# Minibinder variants against a cyanobacterial DUF4359 protein

The binder covers a largely nonpolar surface of a DUF4359 domain-containing protein from Cyanobacteriota, formed by β-strands and an adjoining loop and helix. All structures and binding effects described here are computed, not measured, and may be mistaken.

Target sequence: MILDLPDVVRFLTPMNFRASVVLSLLACGTTVWGIDAMVAPIAVQAYTSRIEVMLDRAPNETYDGLVRRAELVARTAAQRGFDRDLLASEVSVVVVGRNGGMAAPVVTLWVSRSQWQSRPETRRWATYYRNAAPLIGF

Starting binder sequence: GVELVYFTAESIRELRELPGGEPPMRFVRLRRKDGSTLDLAVPVLPDGRLVLVEDPDVVEVTEQPFPPPD

This is the structural model for those sequences.
Amino acid sequence: MILDLPDVVRFLTPMNFRASVVLSLLACGTTVWGIDAMVAPIAVQAYTSRIEVMLDRAPNETYDGLVRRAELVARTAAQRGFDRDLLASEVSVVVVGRNGGMAAPVVTLWVSRSQWQSRPETRRWATYYRNAAPLIGF
Amino acid sequence: GVELVYFTAESIRELRELPGGEPPMRFVRLRRKDGSTLDLAVPVLPDGRLVLVEDPDVVEVTEQPFPPPD
Repeated sequence: MILDLPDVVRFLTPMNFRASVVLSLLACGTTVWGIDAMVAPIAVQAYTSRIEVMLDRAPNETYDGLVRRAELVARTAAQRGFDRDLLASEVSVVVVGRNGGMAAPVVTLWVSRSQWQSRPETRRWATYYRNAAPLIGF
Repeated sequence: GVELVYFTAESIRELRELPGGEPPMRFVRLRRKDGSTLDLAVPVLPDGRLVLVEDPDVVEVTEQPFPPPD
């Protein structure tokens, strides 16, 4: 059983595929893909679609304002993740807020397709990181 | 030293299930291949692992003191 090949993680691998998972067809380094494209056959499996977003603080935006924007972005990202990829059984969203040269996660969301279908609400499924606000200059 | 993981379905679930609500935070500096840096507040799992945003260009992670309040 081949788990992820390092640089072929853009392609799915057999068991704990990521692709966020991963369409693990990046042959590891030069050996598998480049010279003798010995790639484990792409196993199409249900997987987590992973989305990372960076939001810059708008001028004079409060932390609460940034959180509200992050919630909207996360909802949109989750919905699009499921809509664009019928094989995604889960969606994972990380929204990072940036204030100048400092950043922190603002909202993270992990949700299965069934959870999202029953309640497509960021606040229901999200994790918040409010104690990071003073650490990044709010 | 410090053990690192990425935000994955598993680590997000662990953070979500922490007793007491929001996870404790640490402050790190990420250095990328081009020499640029980003200071990042990161959550900490109960076993001490730090949870980072995935960035393939990062070559060094250094724990930092918290910045002074403004």

The binder's third strand pairs with the target backbone at Gly101 and Ala103, and its first helix lies against target Thr108, Trp110 and Tyr129. Each variant is built on and compared with the template, the best design so far. Edited positions always belong to the binder.

## 1. Phenylalanine 7 to leucine

Modelling phenylalanine 7 to leucine suggests poorer binding to the target. This loop phenylalanine rests against target Val94, Pro105 and Thr108, and its backbone hydrogen-bonds to Arg50. Leucine keeps only the Val94 contact, probably because it cannot span the patch as a ring does. Phenylalanine stays.

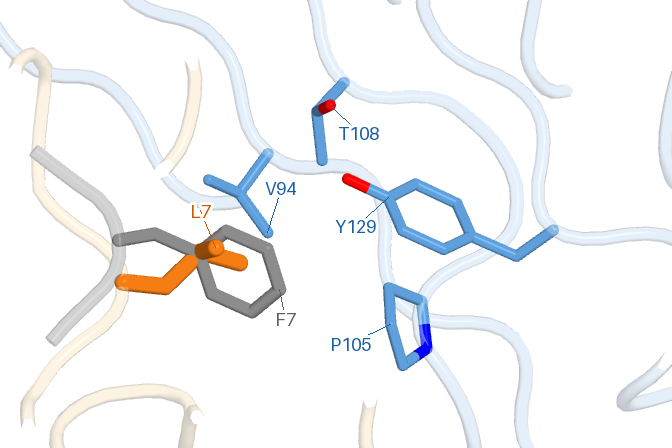
Phenylalanine 7 (old side chain, gray) to leucine (new, orange), with target Val94, Pro105, Thr108 and Tyr129 in blue. Here and below, any dashes link polar atoms that lie close in one sampled model; some don't hold up in repeat predictions, and the text doesn't count them.

## 2. Phenylalanine 66 to leucine

The phenylalanine 66 to leucine variant is predicted to perform better than the template. Either residue touches target Leu135 from a binder loop, but with leucine, binder Pro67 reaches Leu135 too. The smaller side chain may let the loop settle closer to the target helix. The edit is carried forward.

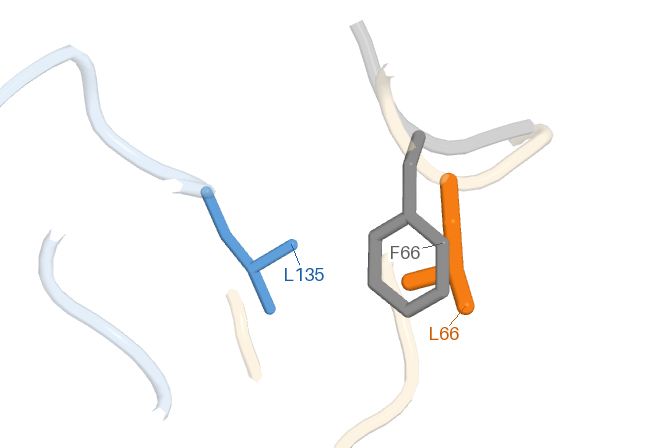
Phenylalanine 66 to leucine, with target Leu135.

## 3. Leucine 40 to glutamate and alanine 41 to leucine

With leucine 40 changed to glutamate and alanine 41 to leucine, predicted binding appears greatly diminished. Both third-strand positions still meet target Ala103, and the new leucine extends beyond Ala104 and Leu135 to Ala132 and Ile136. However, the binder shifts, and its Arg16 loses a hydrogen bond to the target Trp110 backbone. Crowding at position 41 or charge burial at position 40 could be responsible. Neither edit is kept.

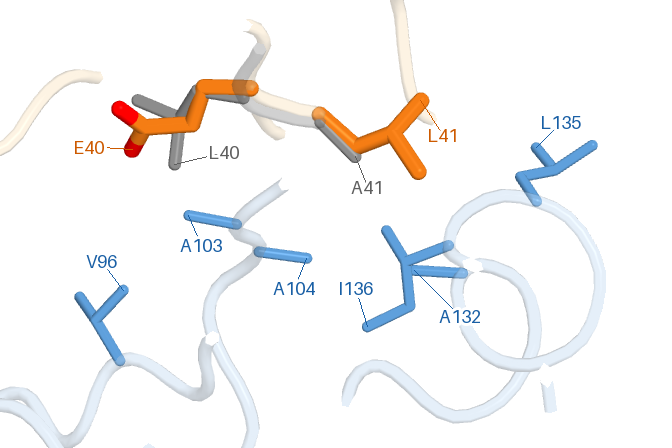
Leucine 40 to glutamate and alanine 41 to leucine, with target Ala103, Ala104, Ala132, Leu135 and Ile136.

## 4. Methionine 25 to glutamine

The binder bearing methionine 25 to glutamine is predicted to underperform the template by a wide margin. From the second strand, methionine lies against target Pro105, Ala132 and Leu135. Glutamine gives up Pro105 and hydrogen-bonds to target Asn131, while the binder moves and its Arg16 loses the bond to target Trp110. The new bond apparently cannot repay the cost of placing an amide among nonpolar groups. Methionine stays.

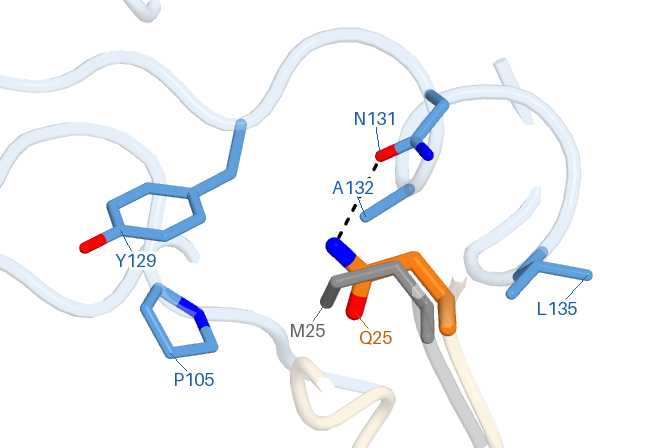
Methionine 25 to glutamine, with target Pro105, Asn131, Ala132 and Leu135.

## 5. Phenylalanine 7 to tryptophan

Modelling phenylalanine 7 to tryptophan suggests essentially unchanged binding. Tryptophan still covers target Val94, Pro105 and Thr108 and makes a backbone hydrogen bond to Arg50. It also reaches target Tyr129, which binder Pro43 ceases to touch. An aromatic ring seems to suit this patch, with no net benefit from a larger one. The template keeps phenylalanine.

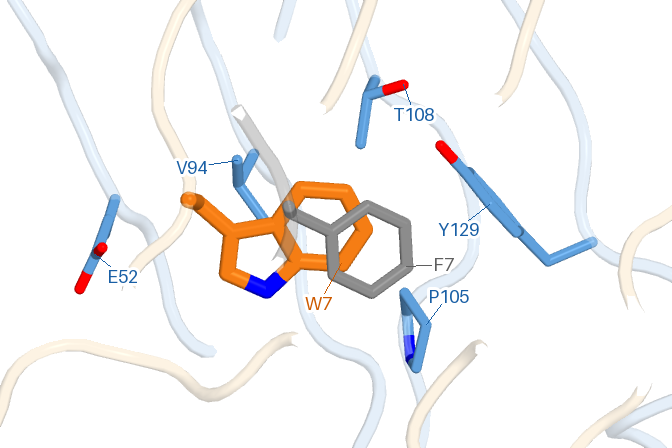
Phenylalanine 7 to tryptophan, with target Val94, Pro105, Thr108 and Tyr129.

## 6. Leucine 40 to valine

The leucine 40 to valine variant is predicted to perform better than the template. Both side chains touch target Ala103, but binder Glu54 no longer sits near the like charge of target Glu52. That relief may help, as may the preference of β-branched valine for a strand conformation where the backbones pair. Valine joins the template.

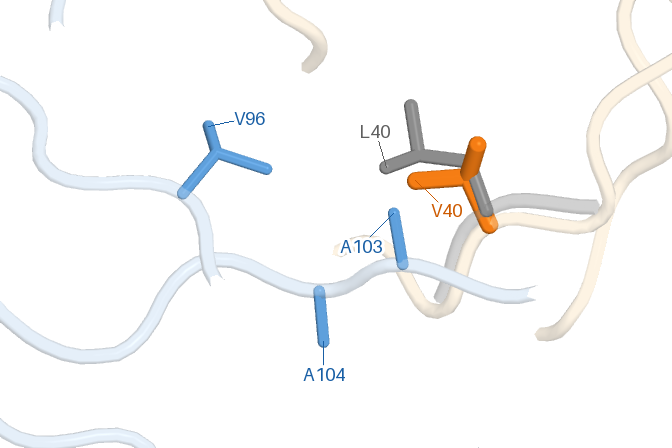
Leucine 40 to valine, with target Val96, Ala103 and Ala104.

## 7. Leucine 15 to arginine

With leucine 15 changed to arginine, computed binding appears sharply diminished. Leucine in the first helix leans on target Tyr129, whereas arginine only grazes Thr127, and the binder is repositioned. A long, charged side chain may be hard to accommodate where the helix meets the target. The edit is dropped.

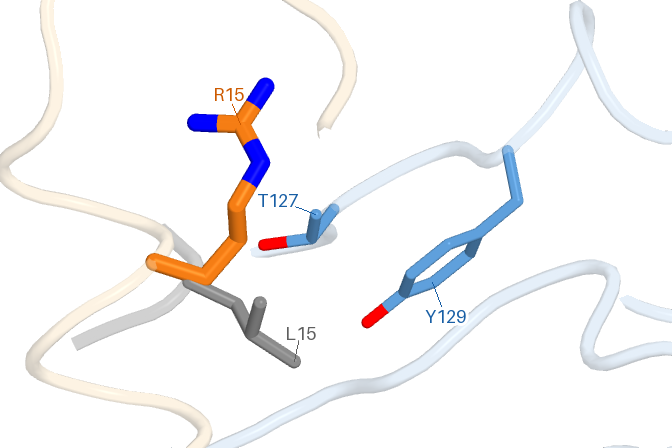
Leucine 15 to arginine, with target Thr127 and Tyr129.

## 8. Arginine 16 to valine

The binder bearing arginine 16 to valine is predicted to underperform the template. This helix arginine lies against target Trp110 and hydrogen-bonds to its backbone. Valine does neither and merely brushes target Thr127. Its short reach and lack of a side-chain donor probably account for the decline, perhaps alongside its low helix propensity. Arginine stays.

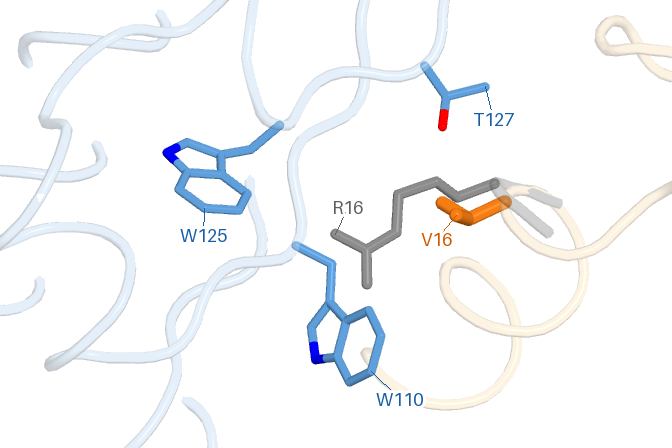
Arginine 16 to valine, with target Trp110, Trp125 and Thr127.

## 9. Isoleucine 12 to leucine and valine 53 to histidine

Modelling isoleucine 12 to leucine together with valine 53 to histidine suggests better binding. In the helix, leucine retains target Thr108 and Trp110 and adds Ser92. In the loop, histidine meets target Val96, whereas valine touched Glu52. The binder shifts, and its Glu54 gains a backbone hydrogen bond to target Glu52, although their charges are close again. Either edit could improve the fit, and both are carried forward.

Binder Leu15 also leaves target Tyr129, which suggests that arginine at position 15 costs more than the loss of that contact alone.

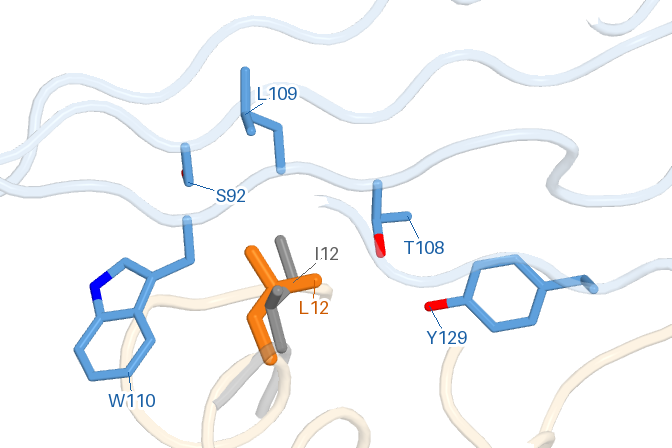
Isoleucine 12 to leucine, with the old binder superposed on the new pose and target Ser92, Thr108 and Trp110 shown.

## 10. Glutamate 22 to threonine

The glutamate 22 to threonine variant is predicted to perform on par with the template. The loop glutamate runs along target Tyr128, Tyr129 and Arg130 and hydrogen-bonds to the backbone of Arg130 and Asn131. Threonine simply touches Asn131. Glutamate's bonds may do little more than offset the cost of shedding water. The edit is not adopted.

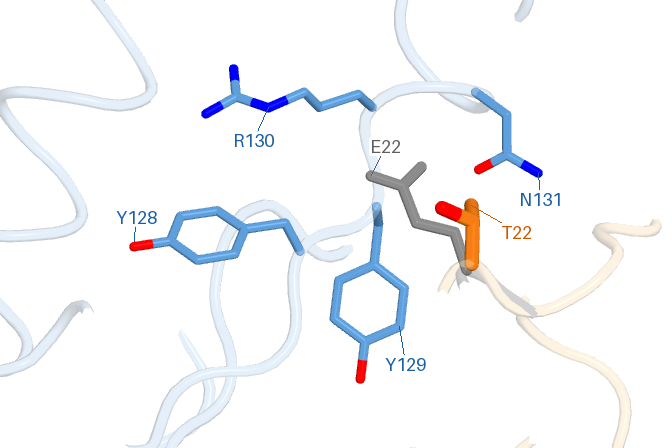
Glutamate 22 to threonine, with target Tyr128, Tyr129, Arg130 and Asn131.

## 11. Proline 24 to glutamine

With proline 24 changed to glutamine, predicted binding appears unaffected. This loop proline only skims target Asn131, and glutamine finds no lasting partner, so little seems to be at stake. Proline stays.

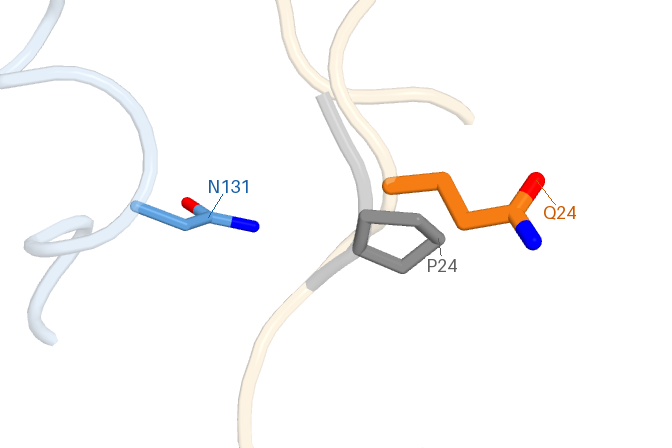
Proline 24 to glutamine, with target Asn131.

## 12. Arginine 26 to glutamate

The binder bearing arginine 26 to glutamate is expected to perform like the template. Neither residue consistently reaches the target from this second-strand position, which probably explains why reversing the charge is tolerated. The template is unchanged.

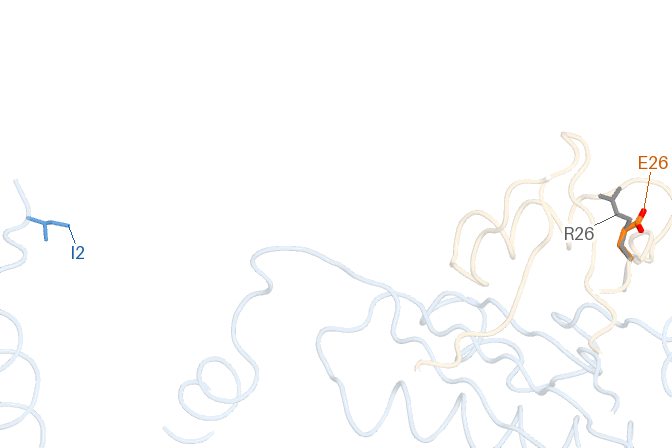
Arginine 26 to glutamate, with target Ile2.

## 13. Threonine 62 to lysine

Modelling threonine 62 to lysine suggests unchanged binding. The binder's placement shifts, but this fifth-strand position has no persistent target contact before or after. Threonine is retained.

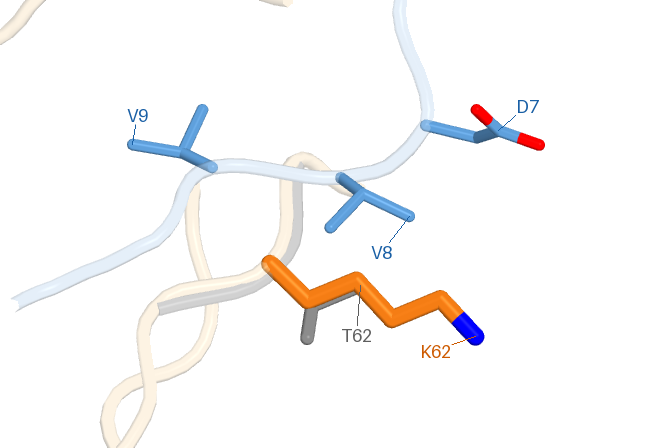
Threonine 62 to lysine, with the old binder superposed on the new pose and target Asp7, Val8 and Val9 shown.

## 14. Tyrosine 6 to valine and methionine 25 to phenylalanine

The variant combining tyrosine 6 to valine and methionine 25 to phenylalanine is predicted to match the template. Position 6, in the first strand, stays at the fringe near target Arg50. Phenylalanine keeps target Ala132 and Leu135 and exchanges Pro105 for Tyr129 and Asn131. Binder Leu15 regains target Tyr129, while binder Pro23 loses its backbone bond to target Asn131. The contrast with glutamine suggests that position 25 needs nonpolar character, although phenylalanine is not tested alone. Neither edit is kept.

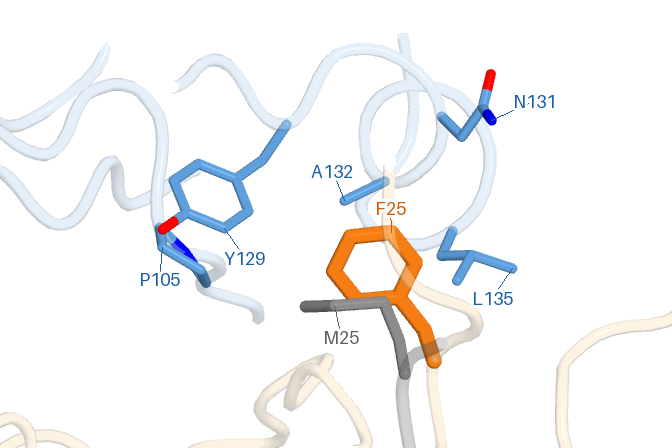
Methionine 25 to phenylalanine, with target Pro105, Tyr129, Asn131, Ala132 and Leu135.

## 15. Glutamate 3 to aspartate

With glutamate 3 changed to aspartate, computed binding appears unaffected. The edit preserves the charge and shortens a first-strand side chain that has no stable hold on the target in either form. Glutamate stays.

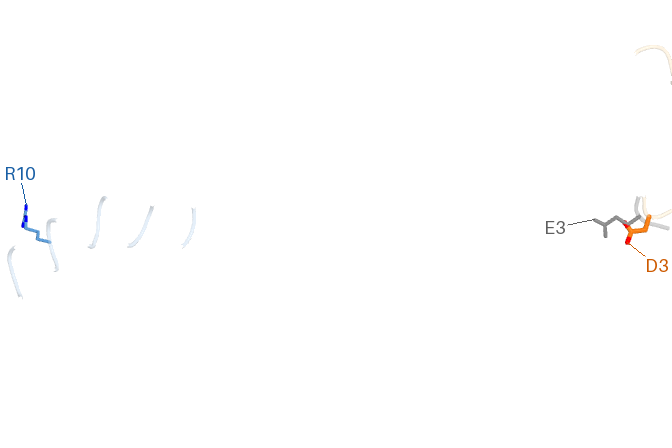
Glutamate 3 to aspartate, with target Arg10.

## 16. Glutamate 22 to serine

The binder bearing glutamate 22 to serine is predicted to perform like the template. Serine loses the hydrogen bonds to the target backbone and only grazes Tyr128, Arg130 and Asn131, while binder Leu15 returns to target Tyr129. As with threonine, glutamate's contacts seem dispensable. The edit is not adopted.

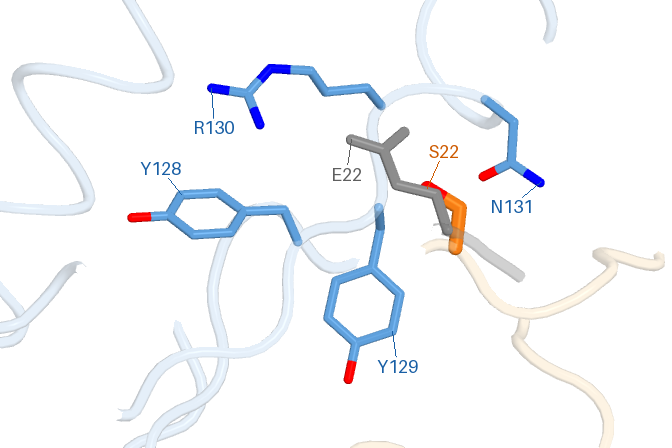
Glutamate 22 to serine, with target Tyr128, Tyr129, Arg130 and Asn131.

## The final design and what the target favors

The best design is variant 9, which carries isoleucine 12 to leucine, leucine 40 to valine, valine 53 to histidine and phenylalanine 66 to leucine. It is predicted to bind far better than the start, and its interface is modelled with confidence.

Final binder sequence: GVELVYFTAESLRELRELPGGEPPMRFVRLRRKDGSTLDVAVPVLPDGRLVLHEDPDVVEVTEQPLPPPD

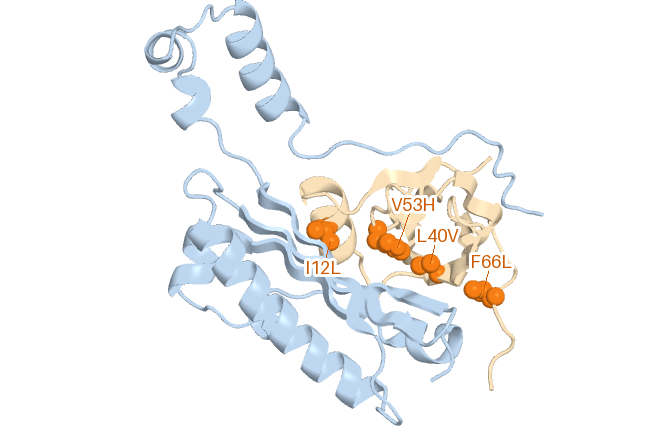
The final complex, with the target pale blue, the binder pale orange and side chains that differ from the start as orange spheres.

The predictions favor a binder strand that pairs with target Gly101 and Ala103 through positions 39 and 41, with valine preferred over leucine between them. Around this strand, they favor an aromatic residue at position 7 over target Val94, Pro105 and Thr108, a nonpolar one at 25 against target Ala132 and Leu135, and leucine at 66 beside that same Leu135. In the binder helix, they favor leucine at 15 and an arginine at 16 that reaches target Trp110. Binder Leu12 and His53 are supported only as a pair.

Binder positions 3, 22, 24, 26 and 62 tolerate the substitutions tried. The predictions argue against smaller aliphatic residues at 7 and 16, and most strongly against arginine at 15, glutamine at 25, and glutamate at 40 combined with leucine at 41.